Tuning a minibinder against a DUF192 protein

The target was a DUF192 domain-containing protein from Actinomycetota, possibly one domain of a longer chain, and the starting design was an 80-residue helical minibinder.

Target sequence: MSSSESSGNWLVLEGRVLATLEIVTNRRDRRRGLLGRDRVEGAMLLQPAKSVHTFGMRFAIDVAHLDADGTVLRLTTMKPNRLGAFVLRSCSVIETEAGAFARWGVVEGDRLEIR

Starting design: MSEKQKELRDLIKELLKEFIKKIPSFTEESKKNLLKEADDPELSLEERINRFLSLVEIAEGEGLIEVEEYKKAYEKIINS

Predicted structure:
């Protein structure tokens, strides 16, 4: 594999495909997250992650903290230039378009799958 | 709030302020805003701890070696 970024993955809830999912595991790319992008296409999974920030971002994003089983521990919409909460049990974070989790009907306690 | 909890809250506040200044990826505007928030007298001890732990996560992700010094200071305060 020539790239640390993954392609072809899907974010799923109860058998419904919600979005394409870019999986990010290396330290540099996790730090960047969606920084430098003009828009969000699909969703990005940062793994491992217990907190994120939006310093330098130009738009708001939706953030979900997941435990090891994919259960949503915390959902928030983050404005640019903010420090996110630390979530001790978080094993990964999903970043996506602001408002997307509400549109998809995702709530805290839901189990999200990566396929 | 007990006198001990007030003391811890104030110590964590000062630790937060020193740590914020050390994170190289933060712009001067971001540092100013974070420092203003850290001075909010209504922030609870739990909220200050949560902010400190978020800063540790960021600093570790950036490879900031000074993070260990702040983690040790934090442990000393919490275990006082």
């Amino acid at each position: 594999m020539s790239s640390s970024e993954s392609s072809g993955n899907w974010l799923v809830l109860e058998g419904r495909v919600l979005a394409t999912l870019e999986i990010v595991t290396n330290r540099r790319d996790r730090r960047r997250g969606l920084l430098g992008r003009d828009r969000v296409e699909g969703a990005m999974l940062l793994q491992p992650a217990k907190s994120v920030h939006t310093f330098g971002m130009r738009f708001a994003i939706d953030v979900a903290h997941l435990d090891a089983d994919g259960t949503v521990l915390r959902l928030t919409t983050m404005k640019p230039n903010r420090l996110g909460a630390f979530v001790l049990r978080s094993c990964s974070v999903i970043e996506t378009e602001a408002g997307a989790f509400a549109r998809w009907g995702v709530v805290e306690g839901d189990r999200l799958e990566i396929r | 709030m007990s006198e001990k909890q007030k003391e811890l809250r104030d110590l964590i506040k000062e630790l937060l302020k020193e740590f914020i200044k050390k994170i190289p990826s933060f712009t001067e505007e971001s540092k100013k805003n974070l420092l203003k928030e850290a001075d909010d007298p209504e922030l609870s001890l739990e909220e200050r701890i949560n902010r400190f732990l978020s800063l540790v996560e960021i600093a570790e992700g950036e490879g900031l070696i000074e993070v260990e010094e702040y983690k040790k200071a934090y442990e000393k305060i919490i275990n006082s």

The binder lay mostly against target loops. Its F26, S30 and L34, in and just before helix 2, gathered around target F55. Along its helix 3, N50, L53, S54, L55, E57 and I58 covered target K50, S51, H53 and the stretch from L83 to F86, while E62 reached target R31.

All structures and binding effects here were computed, and none was tested in an experiment. Each variant was built from the running best and compared with it. Mutations always refer to the binder.

The first variant was G61→E, at a helix 3 glycine that only grazed target R27 and R31. It came out behind in the prediction. The model could not place this binder reliably, so there were no contacts to explain why an acid beside arginines had not helped.

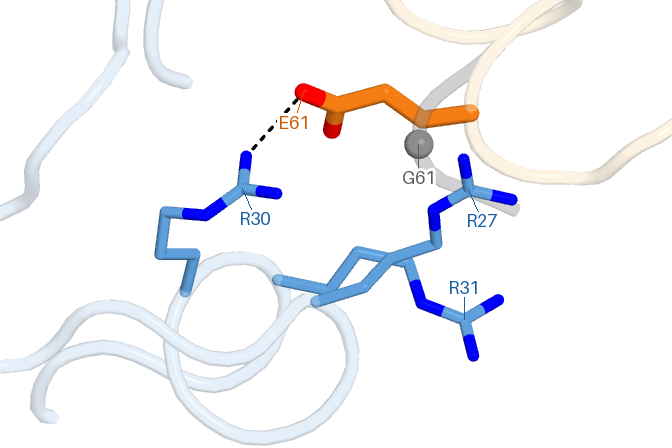
G61→E near target R27, R30 and R31, with the old side chain in gray, the new one in orange and target residues in blue. In every panel, a dashed line is a polar contact in that particular model; the description keeps to bonds found in a majority of the models.

L53→R/E57→K changed helix 3, where the leucine rested on target F86 and the glutamate lay along target K50, hydrogen bonding to its backbone. The modelled interface deteriorated sharply, and no dependable pose emerged. Added positive charge may have been unwelcome on a surface rich in lysine and arginine, though neither mutation was tested alone.

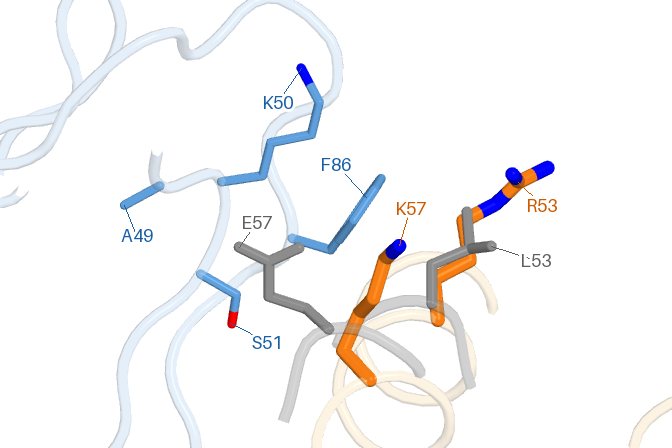
L53→R/E57→K beside target K50, S51 and F86.

L34→A shortened a helix 2 leucine that touched both target F55 and L83. The modelled interaction got weaker. The pose was uncertain, but alanine was probably too short to span these hydrophobic side chains.

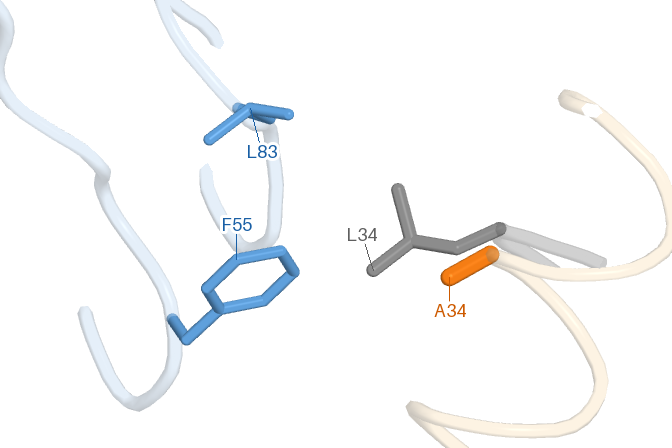
L34→A near target F55 and L83, with the variant laid onto the earlier design's pose.

S54→T added a methyl group to a helix 3 serine that touched target L83 and hydrogen bonded to target S51 and the backbone of G84 and F86. The variant fell behind in the prediction. It had no trustworthy pose, but a branched side chain may have fitted poorly so close to the target backbone.

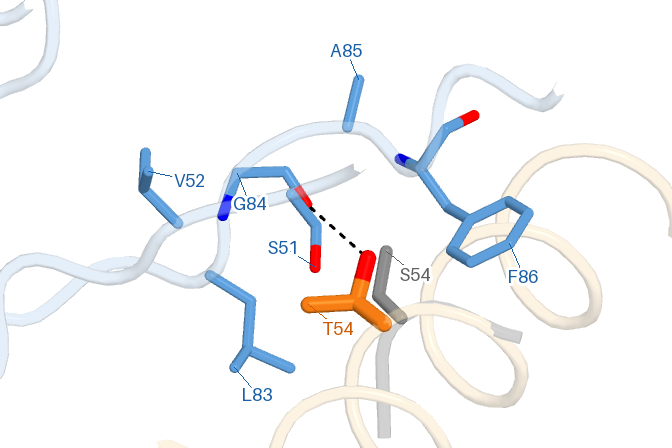
S54→T among target S51, L83, G84 and F86.

E57→Y put an aromatic ring in place of the glutamate lying along target K50. The modelled interface improved greatly, and this became the running best. The tyrosine kept the bond to the target K50 backbone and spread over target A49, K50, S51 and F86, while binder E29, S30 and N33 gained contacts with target N81. The broad ring probably covered surface that glutamate had left open.

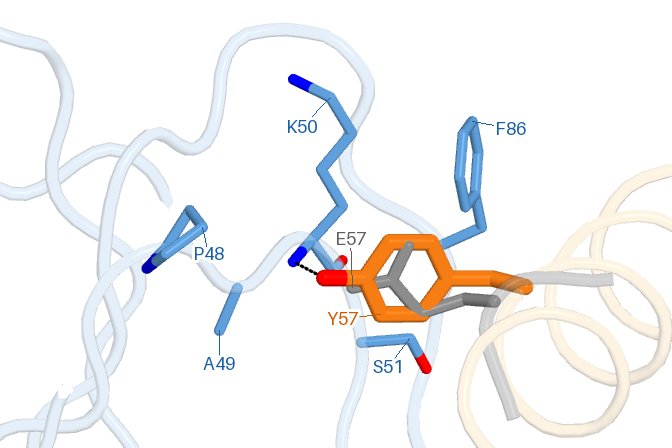
E57→Y against target A49, K50, S51 and F86.

With Y57 in place, L53→M exchanged the leucine on target F86 for a more flexible side chain. The modelled interaction was essentially unchanged, and leucine stayed. Methionine touched the same ring, suggesting that either hydrophobic residue could serve.

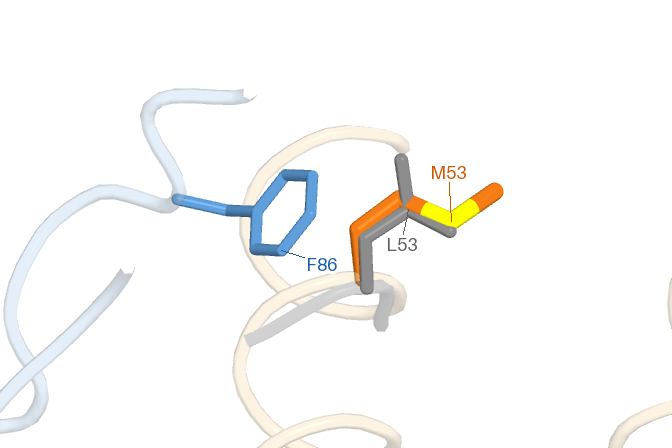
L53→M next to target F86.

N50→M replaced a helix 3 asparagine that both touched target F86 and hydrogen bonded to its backbone. This variant came out far behind in the prediction. Methionine still met F86 but lost the bond, and binder S54 let go of target S51. New contacts from binder R51 and I58 to target L83 did not compensate. The exposed backbone probably needed a polar partner.

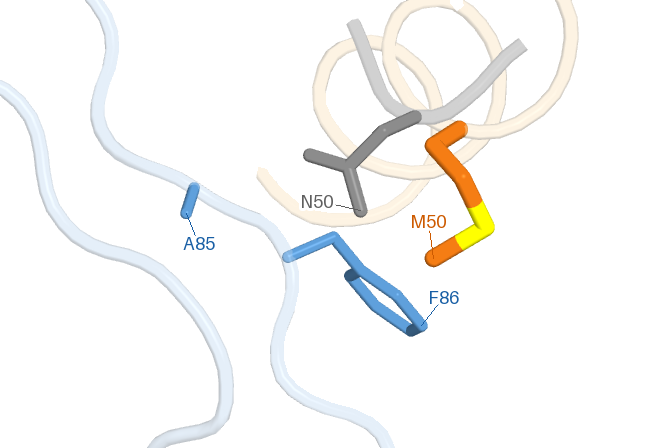
N50→M beside target A85 and F86.

E37→Y altered a helix 2 glutamate that formed a salt bridge with target R82. The modelled interface deteriorated. Tyrosine touched target R82 and L83 and bonded to the L83 backbone, and binder E62 paired with target R31. However, the original bridge was gone, as were contacts from binder E29 and N33 to target N81 and from binder S30 to target F55. These losses apparently outweighed the gains.

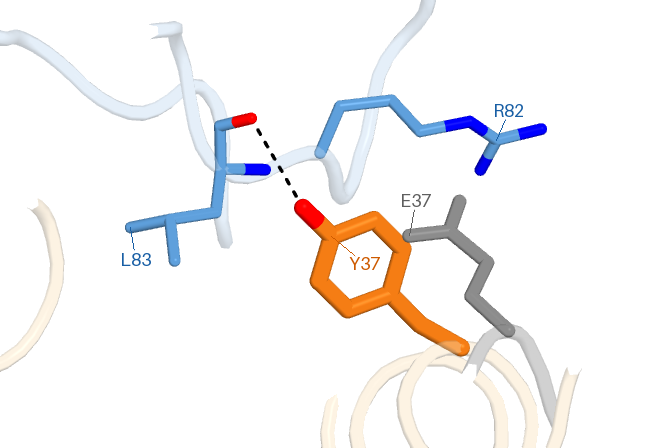
E37→Y beside target R82 and L83.

T27→N/Y57→R changed a loop threonine that brushed target G56 and N81, along with the tyrosine covering target A49 to S51 and F86. The modelled interaction became much weaker. Asparagine bonded to target N81, but arginine kept only contacts with target K50 and F86 and lost the backbone bond. Removing the ring was the likelier cause, although the pair could not be separated.

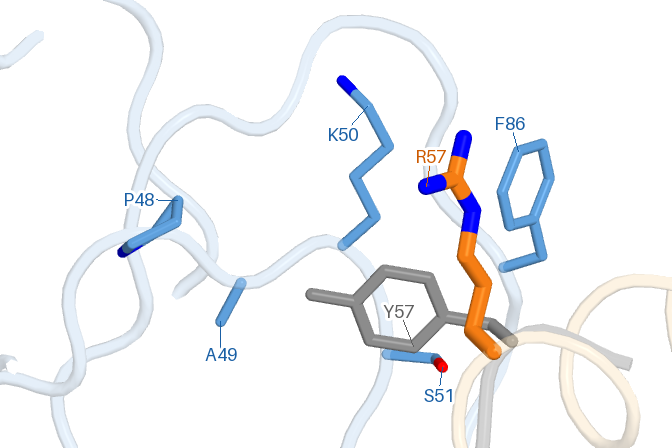
Y57→R near target A49, K50, S51 and F86.

S30→E lengthened and charged a helix 2 serine that touched target F55 and bonded to target N81. The prediction put it well behind. Glutamate stayed against F55 but lost the bond, and binder E29 and N33 also parted from N81. A larger residue may have held this part of the helix away from the target loop.

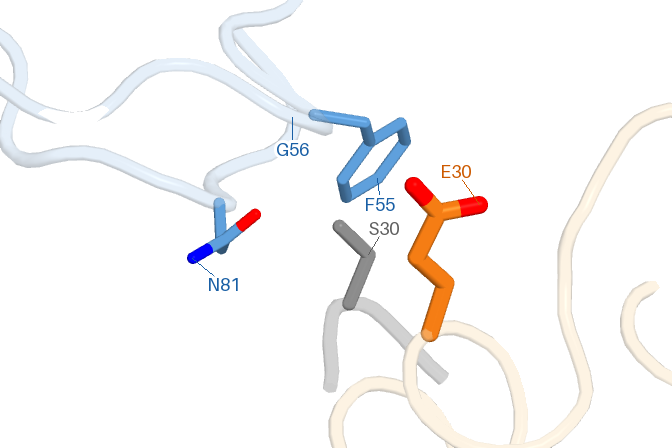
S30→E near target F55, G56 and N81.

I58→V/G61→E trimmed an isoleucine touching target V52 and H53 and replaced the glycine, whose backbone now bonded to target R27. The modelled interface improved, making this the running best. Valine kept the H53 contact, and glutamate formed a salt bridge with target R30 and leaned on R31, although binder S54 lost its bond to target S51. G61→E alone had fared worse in the starting design, so Y57, V58 or both may have helped position the acid. Neither mutation could take sole credit.

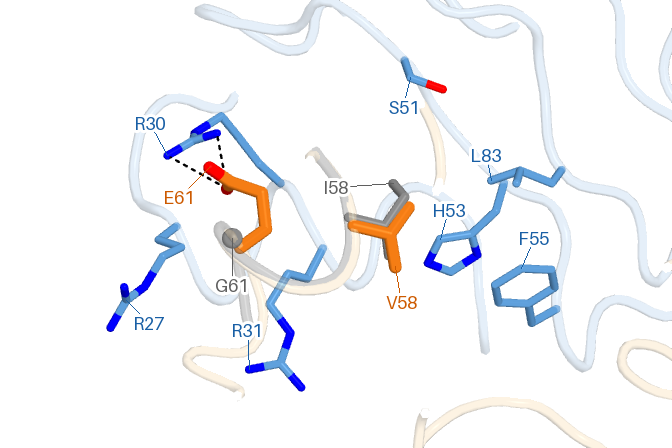
I58→V/G61→E near target R30, R31 and H53.

On this Y57/V58/E61 background, K36→E reversed the charge of a helix 2 residue with no lasting hold on the target. It came out level in the prediction and was not kept. The glutamate found no partner either, and the return of the bond from binder S54 to target S51 brought no evident benefit.

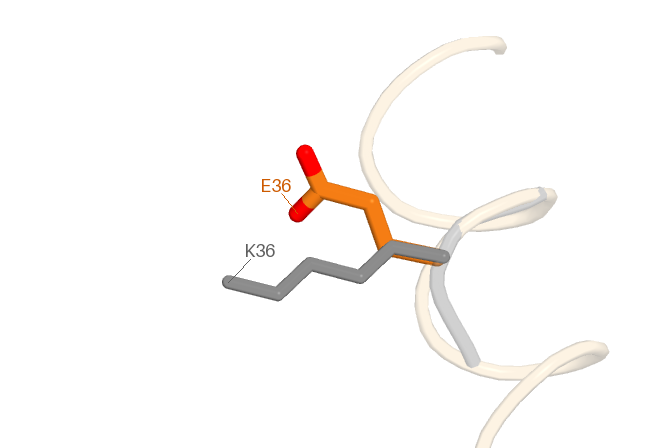
K36→E, with no target residue close enough to draw.

Y57→I/V58→L replaced the tyrosine over target A49 to S51 and F86 and the valine against target H53. The modelled interface deteriorated severely. Isoleucine reached only target F86, leucine met target F55 instead of H53, and binder E61 gained a backbone bond to target R31. Hydrophobic character alone seemed unable to replace tyrosine's reach and hydrogen bond, though the leucine may have shared the blame.

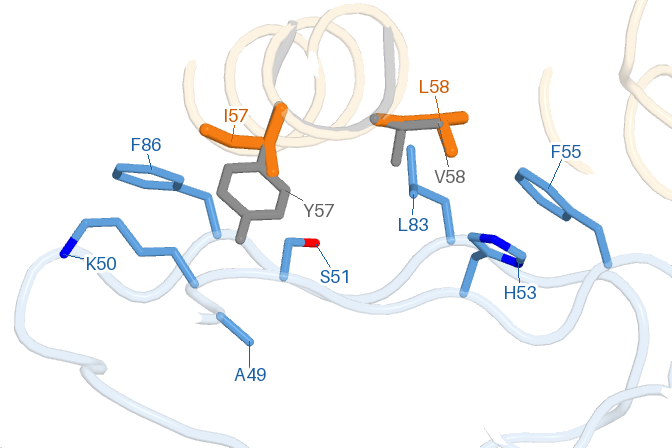
Y57→I/V58→L near target K50, H53, F55 and F86.

Q5→K changed a helix 1 glutamine that lay away from the target. The modelled interaction held steady, and the running best stood. Lysine was also out of reach. Binder S54 traded its bond to the target F86 backbone for contact with that residue and a bond to target S51, apparently an even exchange.

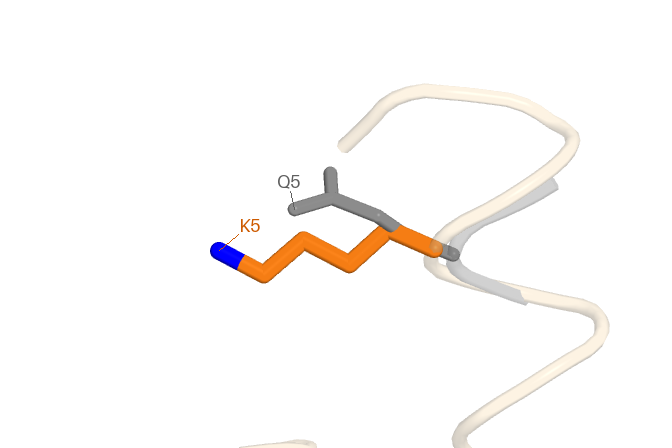
Q5→K, with no target residue near enough to show.

S54→Q enlarged the serine that sat against target L83 and bonded to the backbone of target G84 and F86. The variant landed far behind in the prediction and could not be placed with any certainty. Glutamine can form hydrogen bonds but was probably too long for this space.

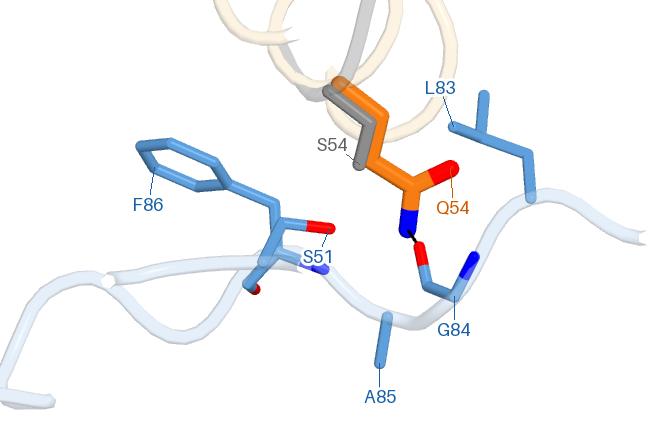
S54→Q among target S51, L83, G84 and F86.

I20→K put a charge in helix 1, at an isoleucine that did not engage the target. The modelled interaction got stronger, and this became the running best. Lysine made no lasting contact itself. Elsewhere, binder F19 met target F55, binder N33 bonded to target R82 and binder S54 to target S51, while S54 lost its bond to the target F86 backbone and binder E61 left target R31. The effect was presumably indirect, and the contacts did not reveal its cause.

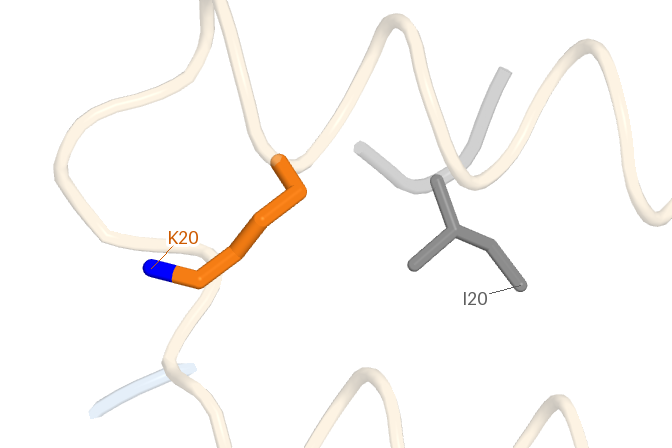
I20→K, with the old binder laid onto the new pose and no target residue close enough to draw.

With K20 carried forward, Y57→E/E61→G restored starting residues, removing the ring over target A49 to S51 and F86 and the acid paired with target R30. It came out behind in the prediction. Glutamate hydrogen bonded to target K50 and S51 but did not reach A49 or F86, and glycine kept only the backbone bond to target R27. Binder N33 also released target R82. The new polar bonds apparently could not offset these combined losses.

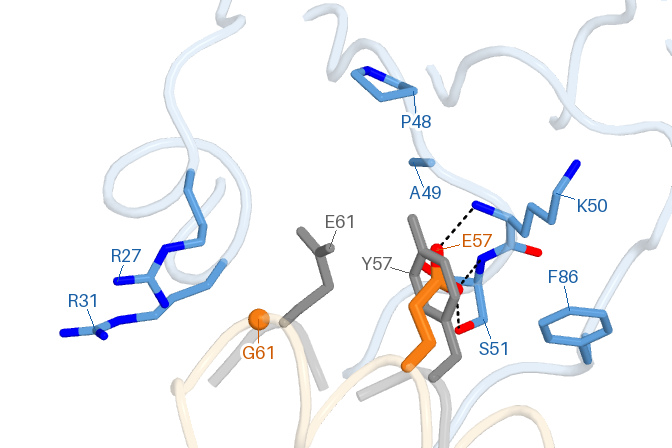
Y57→E/E61→G near target R27, R31, K50, S51 and F86.

S54→T was then tried on the current background, where the serine touched target L83 and F86 and bonded to target S51 and the G84 backbone. The modelled interaction weakened. Threonine kept the nonpolar contacts but exchanged those bonds for one to the target F86 backbone. Binder L53 lost target F86, and binder N33 lost its bond to target R82. Even an extra methyl seemed enough to disturb the fit.

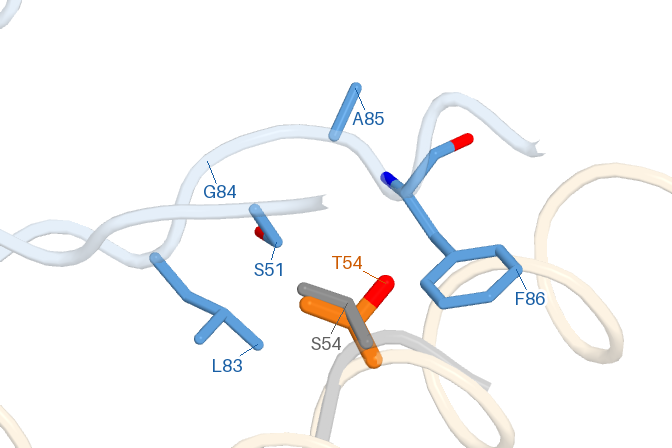
S54→T beside target S51, L83, G84 and F86.

E60→Q/E61→Q neutralized neighboring helix 3 acids: E60 skimmed target R27, while E61 bonded to R27 through its backbone and bridged to target R30. The prediction showed no real difference, and the glutamates stayed. Binder Q60 remained marginal, Q61 hydrogen bonded to target R30 and touched R31, and N33 lost its bond to target R82. A neutral polar partner for R30 appeared sufficient.

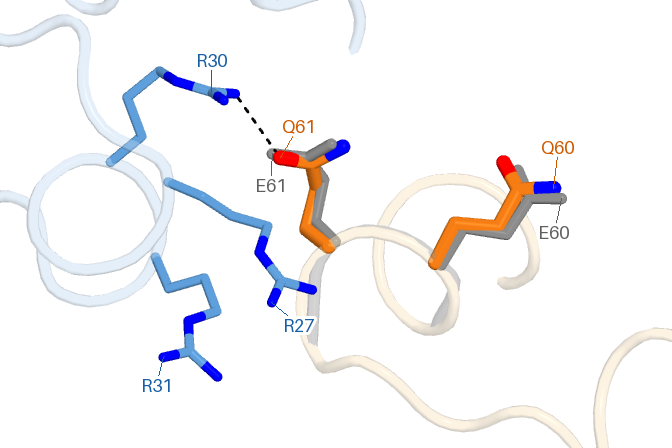
E60→Q/E61→Q near target R27, R30 and R31.

The best design overall carried I20→K/E57→Y/I58→V/G61→E. It came out far ahead of the start in the prediction, with a confidently modelled interface.

Final design: MSEKQKELRDLIKELLKEFKKKIPSFTEESKKNLLKEADDPELSLEERINRFLSLVYVAEEEGLIEVEEYKKAYEKIINS

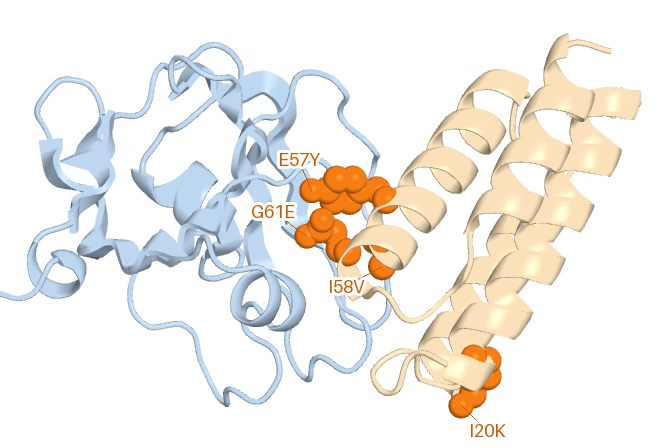
The final complex, with the target in pale blue, the binder in pale orange and the side chains that differ from the start as orange spheres.

For this target, the predictions favored hydrophobic cover over F55, L83 and F86, combined with hydrogen bonds to the nearby loop backbone. The clearest gain was tyrosine at binder position 57, spanning target A49 to S51 and F86. Leucine at binder position 34 linked target F55 and L83, and leucine or methionine suited position 53. Compact polar residues were preferred at binder S30, N50 and S54, facing target N81, the F86 backbone and the G84 region, respectively.

At the edges, the predictions favored keeping binder E37 for target R82 and, alongside Y57 and V58, glutamate or glutamine at position 61 for target R30. Binder K20 helped without touching the target. The changes to avoid, on this computed evidence, were enlarging binder S30 or S54, shortening L34, giving up the hydrogen bond of N50 and replacing the ring of Y57.